A binder for this site has to cover hydrophobic side chains while also satisfying the charged groups and exposed backbone that lie among them. The target was a HigA family addiction module antidote protein from Alphaproteobacteria, and the binder was a 75-residue minibinder. Nothing was tested at the bench: all structures and effects on binding are model predictions.

Target sequence: MINTARKPVNVGEMLVTELMEPMALTQTALAEAMGVKRNHLNGLCNNRLRITADTVLTLAHVFGNSTEFWINLQARNDIGTSQFS

Starting binder: PPSLEEKLESYRKIQKLALYLRNSDDGEEFRRVVREFGLSPEEEKNLRRIILAVRNIERYGFTAEEIGAPEFKLQ

The predicted pose of the binder on its target:
Amino acid sequence: MINTARKPVNVGEMLVTELMEPMALTQTALAEAMGVKRNHLNGLCNNRLRITADTVLTLAHVFGNSTEFWINLQARNDIGTSQFS
Amino acid sequence: PPSLEEKLESYRKIQKLALYLRNSDDGEEFRRVVREFGLSPEEEKNLRRIILAVRNIERYGFTAEEIGAPEFKLQ
Repeated sequence: MINTARKPVNVGEMLVTELMEPMALTQTALAEAMGVKRNHLNGLCNNRLRITADTVLTLAHVFGNSTEFWINLQARNDIGTSQFS
Repeated sequence: PPSLEEKLESYRKIQKLALYLRNSDDGEEFRRVVREFGLSPEEEKNLRRIILAVRNIERYGFTAEEIGAPEFKLQ
């Protein structure tokens, strides 16, 4: 457990830990719900792929989030990795 | 076991309730919500988990509206 450590906020970790795990949602099931290939979702879950505009809309629909949530999550991830550039 | 679509529909409903309850430590309010919205035992269990998840997401700096709270309050 990471009680006192600041956990890095990234797209895949948010998706897996705070959205998929509370509902015991597998990558296979979520990919089916999103209409994407399993490998694409795996890439998102492991931070190998960025959230694109199409993916924002799909994730917002599936999880009932605003589109702003996913847009801002990706932007904050990008800023965190690029803030000194 | 519930279908994937039923699971996702349940999640979306429960997320709204979790956002409503996120700052409450009042167990009576939790039980009132369970009764008023007719939550199944599985939905109630998921509500507890999703309240914690919403709190975590807010700790990263996201607003309730971003997460999924409606602009209108639950009635």

In the starting model, binder helix 1 set Leu4 against target Ala29, Glu32 and Ala33, and Tyr11 against target Met23 and Phe63. Its Lys7, Arg12 and Gln15 hydrogen-bonded to the target backbone. Helix 3 and the following loop covered target Met14, Glu18 and Phe69, and helix 4 met the target loop at Asn65 and Ser66. A script chose the mutations, applying each set to the current lead, initially this starting binder.

Design 1 was L4K/I57L/I67W, and its predicted affinity for the target decreased sharply. The model could not place it reliably, so no new contacts could be read. Binder Leu4 had rested on the target helix around Ala33, binder Ile57 on target Met14, Glu18 and Phe69, and the backbone of binder Ile67 had bonded to target Asn65. With these separate sites changed together, no single mutation could be blamed.

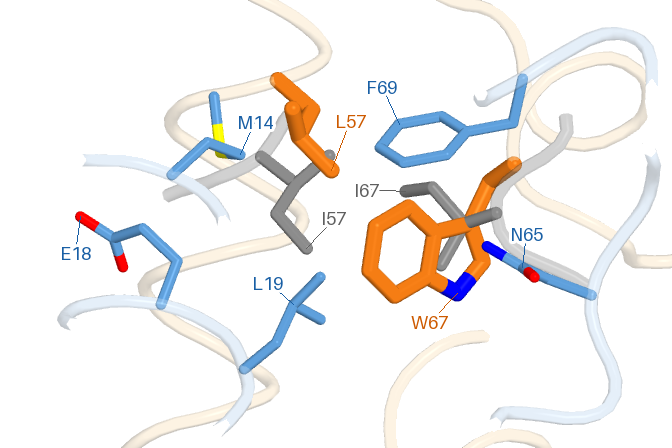
I67W and I57L, with old side chains in gray, new ones in orange, and target Met14, Glu18, Leu19, Asn65 and Phe69 in blue. These views use one predicted model apiece and draw its polar contacts as dashes; only those that persist from model to model count as bonds in the text.

In design 2 the binder was altered by N46V/F62M/E66Q, and its modelled grip loosened greatly. No trustworthy complex emerged. Previously, binder Asn46 had touched target Met23, binder Phe62 had nestled among target Met14, Phe69, Asn72, Leu73 and Arg76, and binder Glu66 had hydrogen-bonded to target Ser66 and Asn72. Losing the well-surrounded ring was a plausible cause, though unproven.

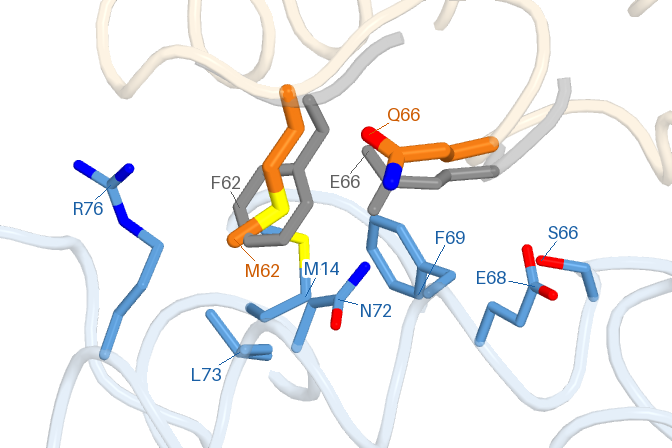
E66Q and F62M beside target Met14, Ser66, Phe69, Asn72, Leu73 and Arg76.

Design 3, K7R/L8F, modelled in complex with the target, was seemingly a stronger binder. Binder Leu8 had reached only target Val62, whereas phenylalanine spread across target Met23, Leu25, Leu30, Ala33, Val62 and Phe63. Binder Arg7 kept the lysine's hydrogen bond to the backbone of target Met23, but gave up packing on that residue and the bond to target Ala24. The larger ring probably drove the gain by filling a hydrophobic hollow, although it was not tested alone. Both mutations were carried forward in the current lead.

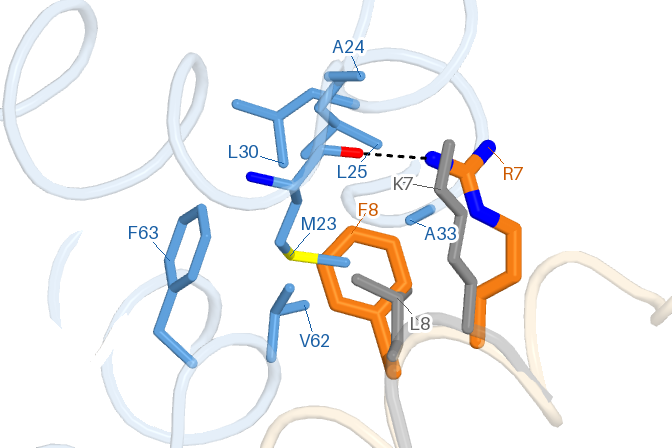
L8F and K7R with target Met23, Ala24, Leu25, Leu30, Ala33, Val62 and Phe63.

Computed for design 4, Y11F/A69G: essentially unaltered binding. Without its hydroxyl, the ring at binder position 11 still lay on target Met23 and Phe63 and also reached target Leu19. Binder Gly69 grazed the target loop from Gly64 to Ser66, where alanine had made no lasting contact, and binder Arg7 picked up a bond to the backbone of target Ala24. These additions brought no evident benefit, and neither mutation was kept.

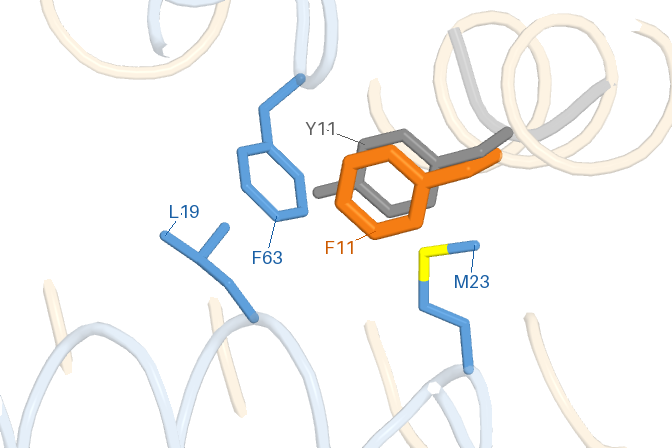
Y11F next to target Leu19, Met23 and Phe63.

Design 5, Q15L/I67Q, was predicted to bind far less avidly than the current lead. Its position on the target could not be established. Binder Gln15 had hydrogen-bonded to the backbone of target Phe63, which a leucine side chain cannot do, so a polar group may have been left unpaired. Binder Ile67 had bonded to target Asn65 through its backbone, making the effect of glutamine there harder to judge.

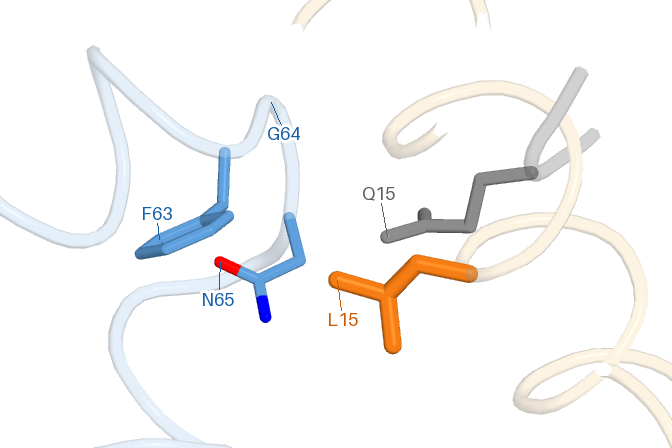
Q15L alongside target Phe63, Gly64 and Asn65.

For design 6, my reading of the prediction was that Y11F/A53S left binding about unchanged. Binder Phe11 retained the packing on target Met23 and Phe63, again suggesting that the hydroxyl was dispensable. Binder Ser53 sat against target Glu18 as alanine had and added a hydrogen bond to it, perhaps only repaying the cost of displacing water. The current lead stood.

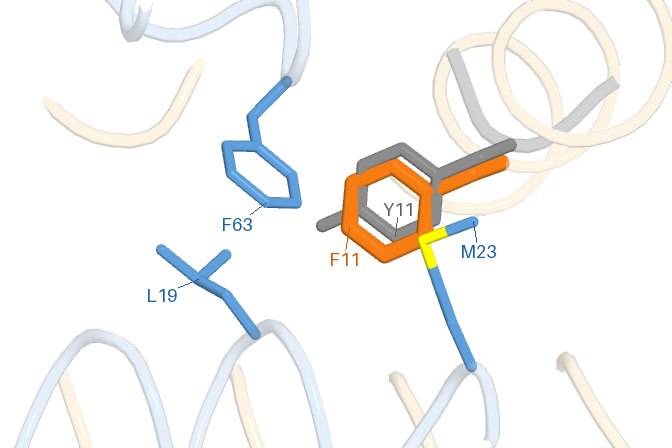
Y11F shown with target Leu19, Met23 and Phe63.

With I50L/Y60R, design 7, computed affinity decreased. Binder Leu50 settled on target Pro22 and Met23, where isoleucine had only brushed the proline, and binder Asn46 gained contact with that methionine. Binder Arg60 formed a salt bridge with target Glu18 and still engaged target Met14 and Arg76, but lost the tyrosine's contact with target Val9. Meanwhile binder Arg7 lost its bond to target Met23, and binder Phe8 its packing on target Met23 and Phe63. The losses apparently outweighed the new charge pair.

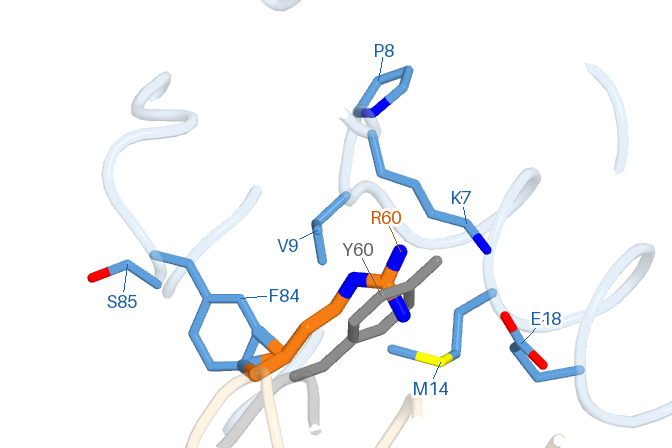
Y60R among target residues including Val9, Met14 and Glu18.

Design 8 altered the binder by I57L/R59W, and its predicted grip loosened. Binder Leu57 still met target Glu18 and Phe69 but no longer target Met14, suggesting that isoleucine's branching fitted this spot better. Binder Trp59 found no stable partner, whereas arginine had skimmed target Arg6. Either mutation could have contributed.

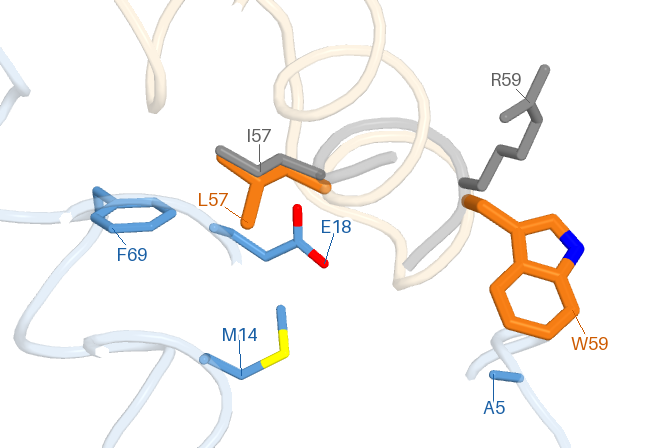
I57L and R59W with target Ala5, Met14, Glu18 and Phe69.

Modelled with the target, design 9, R7Q/A53E/N56S, appeared a much weaker binder. It docked differently. Binder Gln7 lacked the arginine's bond to target Met23, and binder positions 53 and 56 both left target Glu18, the new glutamate merely grazing target Asn65 and the serine target Met14 and Phe69. Putting a negative charge beside target Glu18 while shortening its hydrogen-bond partner may have disfavored the original arrangement.

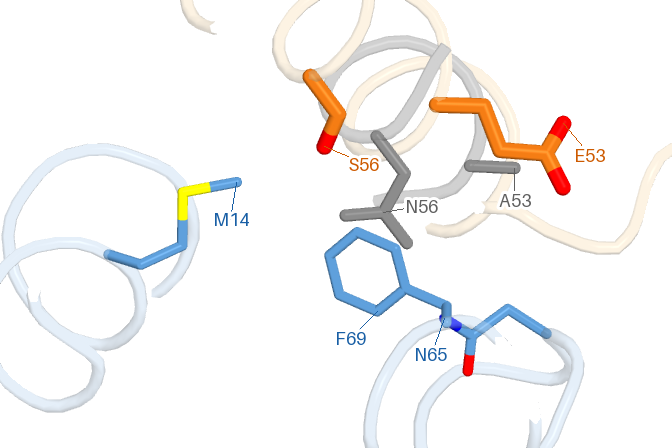
N56S and A53E near target Met14, Asn65 and Phe69, with the earlier binder superposed on the variant.

The computation for design 10, L4Q/E66I/I67V, gave much weaker binding. It offered no dependable placement. Glutamine put a polar group where binder Leu4 had covered target Ala29 and Ala33, and isoleucine could not reproduce the side-chain hydrogen bond from binder Glu66 to target Asn72. Both were reasonable suspects, but could not be separated from the trimming of binder Ile67.

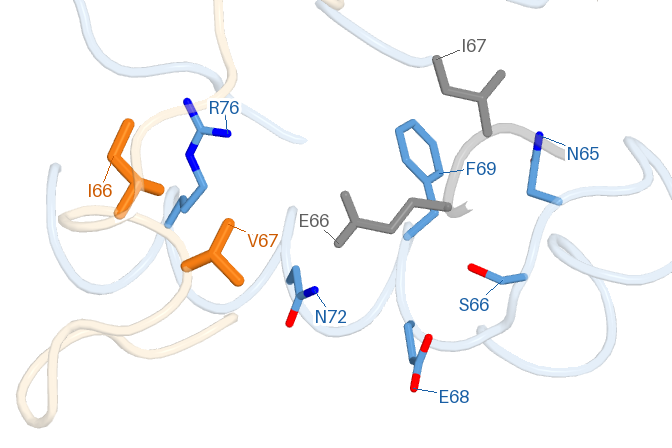
E66I and I67V near target Asn65, Ser66, Phe69 and Asn72, with the variant superposed on the earlier binder.

Design 11, F8R/I57Q, was expected to bind far less avidly than the current lead. The binder took up another position, with its Arg8 making no sustained contact and its Gln57 just brushing target Asn3. Gone were the ring's packing around target Leu25 and Val62 and the isoleucine's on target Met14 and Phe69. Charged or polar replacements presumably suited these oily surfaces poorly.

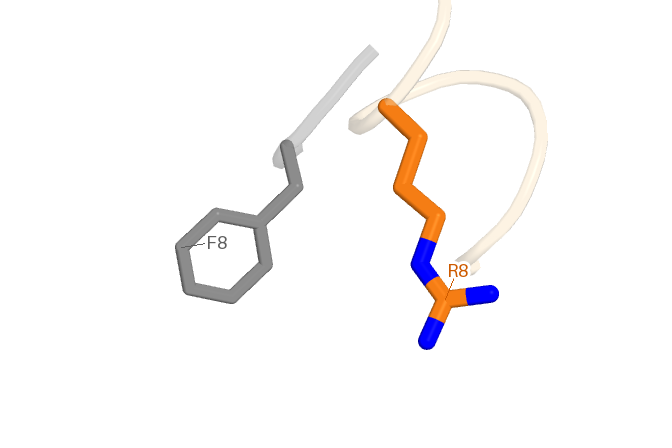
F8R, with the earlier binder superposed on the variant and no target residue near enough to draw.

From the model of design 12, I judged that F8L/R12Y weakened binding greatly. Back at leucine, binder position 8 made only glancing contact with target Met23 and Val62. Binder Tyr12 preserved the arginine's contacts and added a bond to the backbone of target His61 and packing on target Val62. This pointed to the missing phenylalanine as the likelier cause, in keeping with design 3.

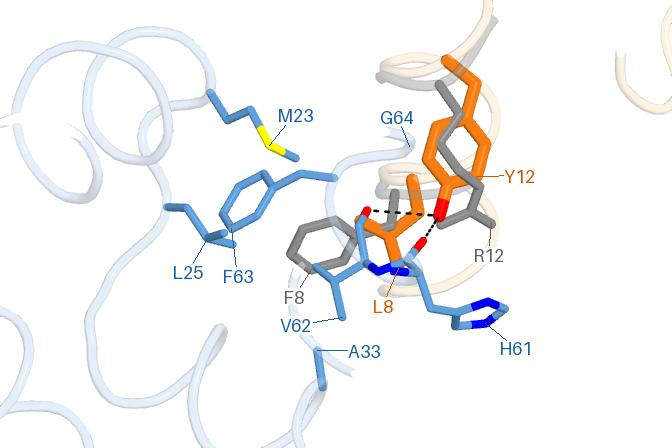
R12Y and F8L beside target Met23, Leu25, Ala33, His61, Val62, Phe63 and Gly64.

Design 13 was L17M/N46M/F72W, and its predicted affinity increased. The contacts did not explain why. Binder positions 17 and 72 had no persistent contact with the target before or after, and binder Met46 only skimmed target Pro22, as asparagine had. All three mutations passed into the current lead.

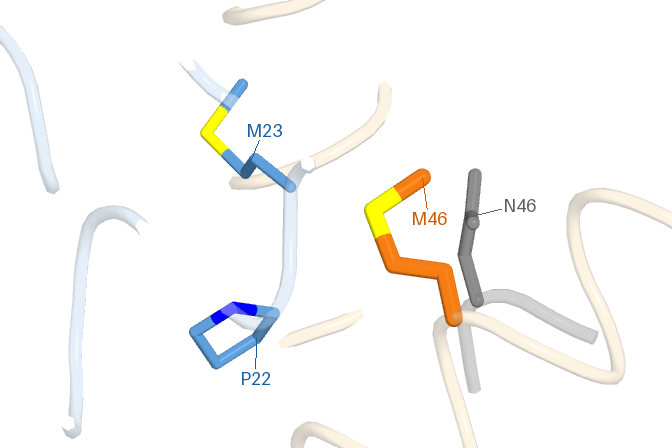
N46M next to target Pro22 and Met23.

In design 14 the binder received L4P/A69H, and its computed grip loosened. Binder Pro4 abandoned the leucine's contacts with target Ala29, Glu32 and Ala33, and binder Phe8 came off target Phe63. Binder His69 added only a faint touch on target Gly64. Proline has less reach than leucine and constrains the backbone, which may have unsettled the start of helix 1.

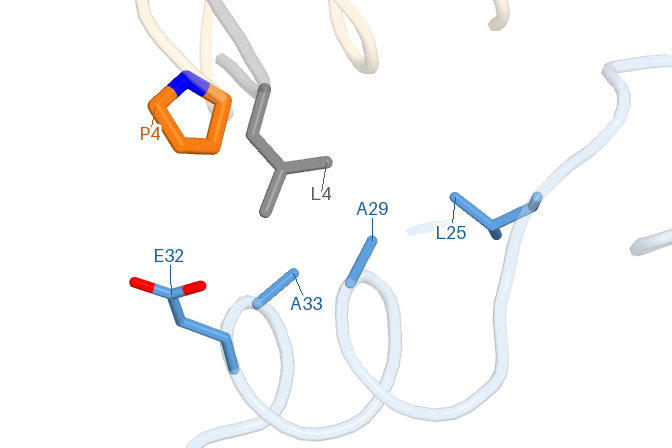
L4P with target Leu25, Ala29, Glu32 and Ala33.

Design 15, R7I/I67M, seemed a far weaker binder in the modelled complex. Binder Ile7 scarcely reached target Met23 and had no side-chain donor to replace the arginine's hydrogen bond. Binder Met67 lay loosely by target Gly64, Asn65 and Phe69 without the former backbone bond to that asparagine, and binder Leu4 lost target Ala33. Removing polar anchors from separate parts of the interface probably accounted for the drop.

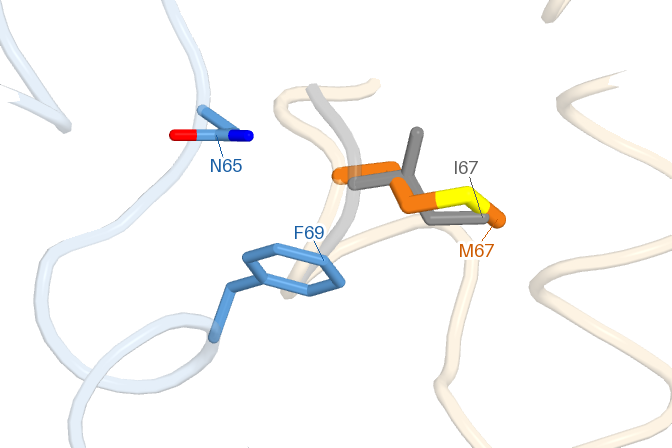
I67M alongside target Asn65 and Phe69.

Computed for design 16, N56R/A69G: tighter binding. Binder Arg56 stayed against target Glu18 and replaced the asparagine's hydrogen bond with a salt bridge, while binder Gly69 again grazed the target loop. Elsewhere, binder Gln15 gained a hydrogen bond to target Asn65, binder Tyr60 one to target Glu18, and binder Met46 settled onto target Met23. Since A69G had brought no gain alongside Y11F, the charge pair was the likelier cause. The variant, with both mutations, became the current lead.

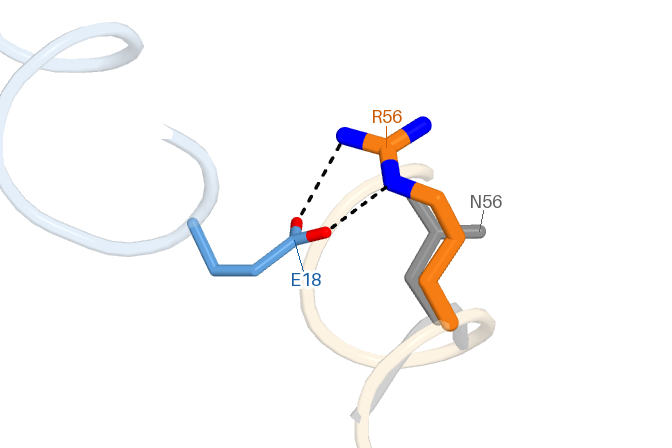
N56R with target Glu18.

Design 17, I57D/E65T, was predicted to bind much less avidly than the current lead. Binder Asp57 kept contact with target Phe69 but lost target Met14 and brought a negative charge close to target Glu18. Binder position 65 hardly touched target Ser66 with either side chain. Binder Leu4 also lost target Ala33, and binder Gln15 and Arg49 lost their bonds to target Asn65 and Pro22, respectively. Repulsion and reduced hydrophobic cover were the probable explanation.

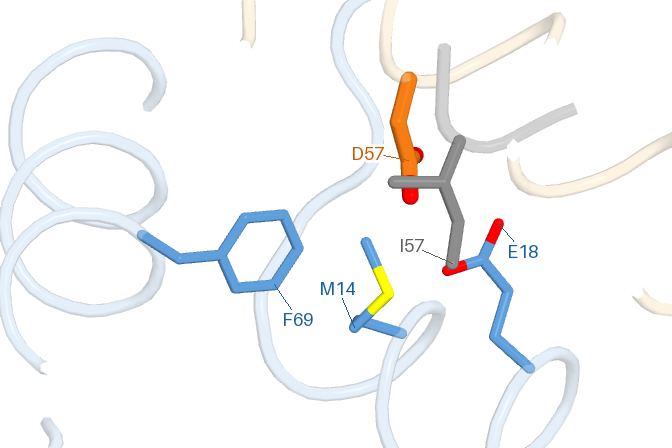
I57D among target Met14, Glu18 and Phe69.

The best overall was design 16, carrying K7R/L8F/L17M/N46M/N56R/A69G/F72W. It was predicted to bind far better than the starting binder, through a confidently modelled interface.

Final binder: PPSLEERFESYRKIQKMALYLRNSDDGEEFRRVVREFGLSPEEEKMLRRIILAVRRIERYGFTAEEIGGPEWKLQ

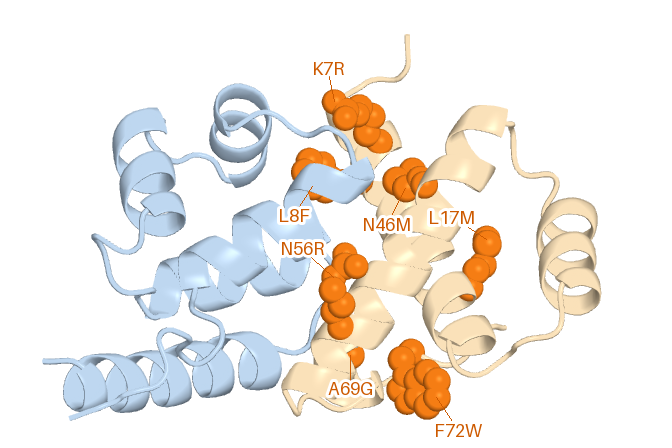
The whole final complex, with the target in pale blue, the binder in pale orange and side chains that differ from the start as orange spheres.

The predictions favored a binder that filled two hydrophobic areas of this target. For the area around target Met23, Leu25, Val62 and Phe63, they favored phenylalanine at binder position 8, flanked by leucine at 4 and either tyrosine or phenylalanine at 11. For the area around target Met14 and Phe69, they favored binder Ile57, Tyr60 and Phe62. Around this packing, they favored a positive charge at binder position 56 facing target Glu18, a small neutral residue at 53, and side chains at 7, 12 and 15 able to donate hydrogen bonds to the target backbone. Binder Glu66 and Ile67 were best left against the target loop, since every design that changed either fared far worse. Binder Met17, Met46 and Trp72 helped as a group, for unclear reasons.

The predictions disfavored acidic residues near target Glu18, polar residues at binder positions 8 and 57, proline at 4, and nonpolar replacements for the donors at 7 and 15. Because mutations always came in combination, each of these single-position preferences remains an inference.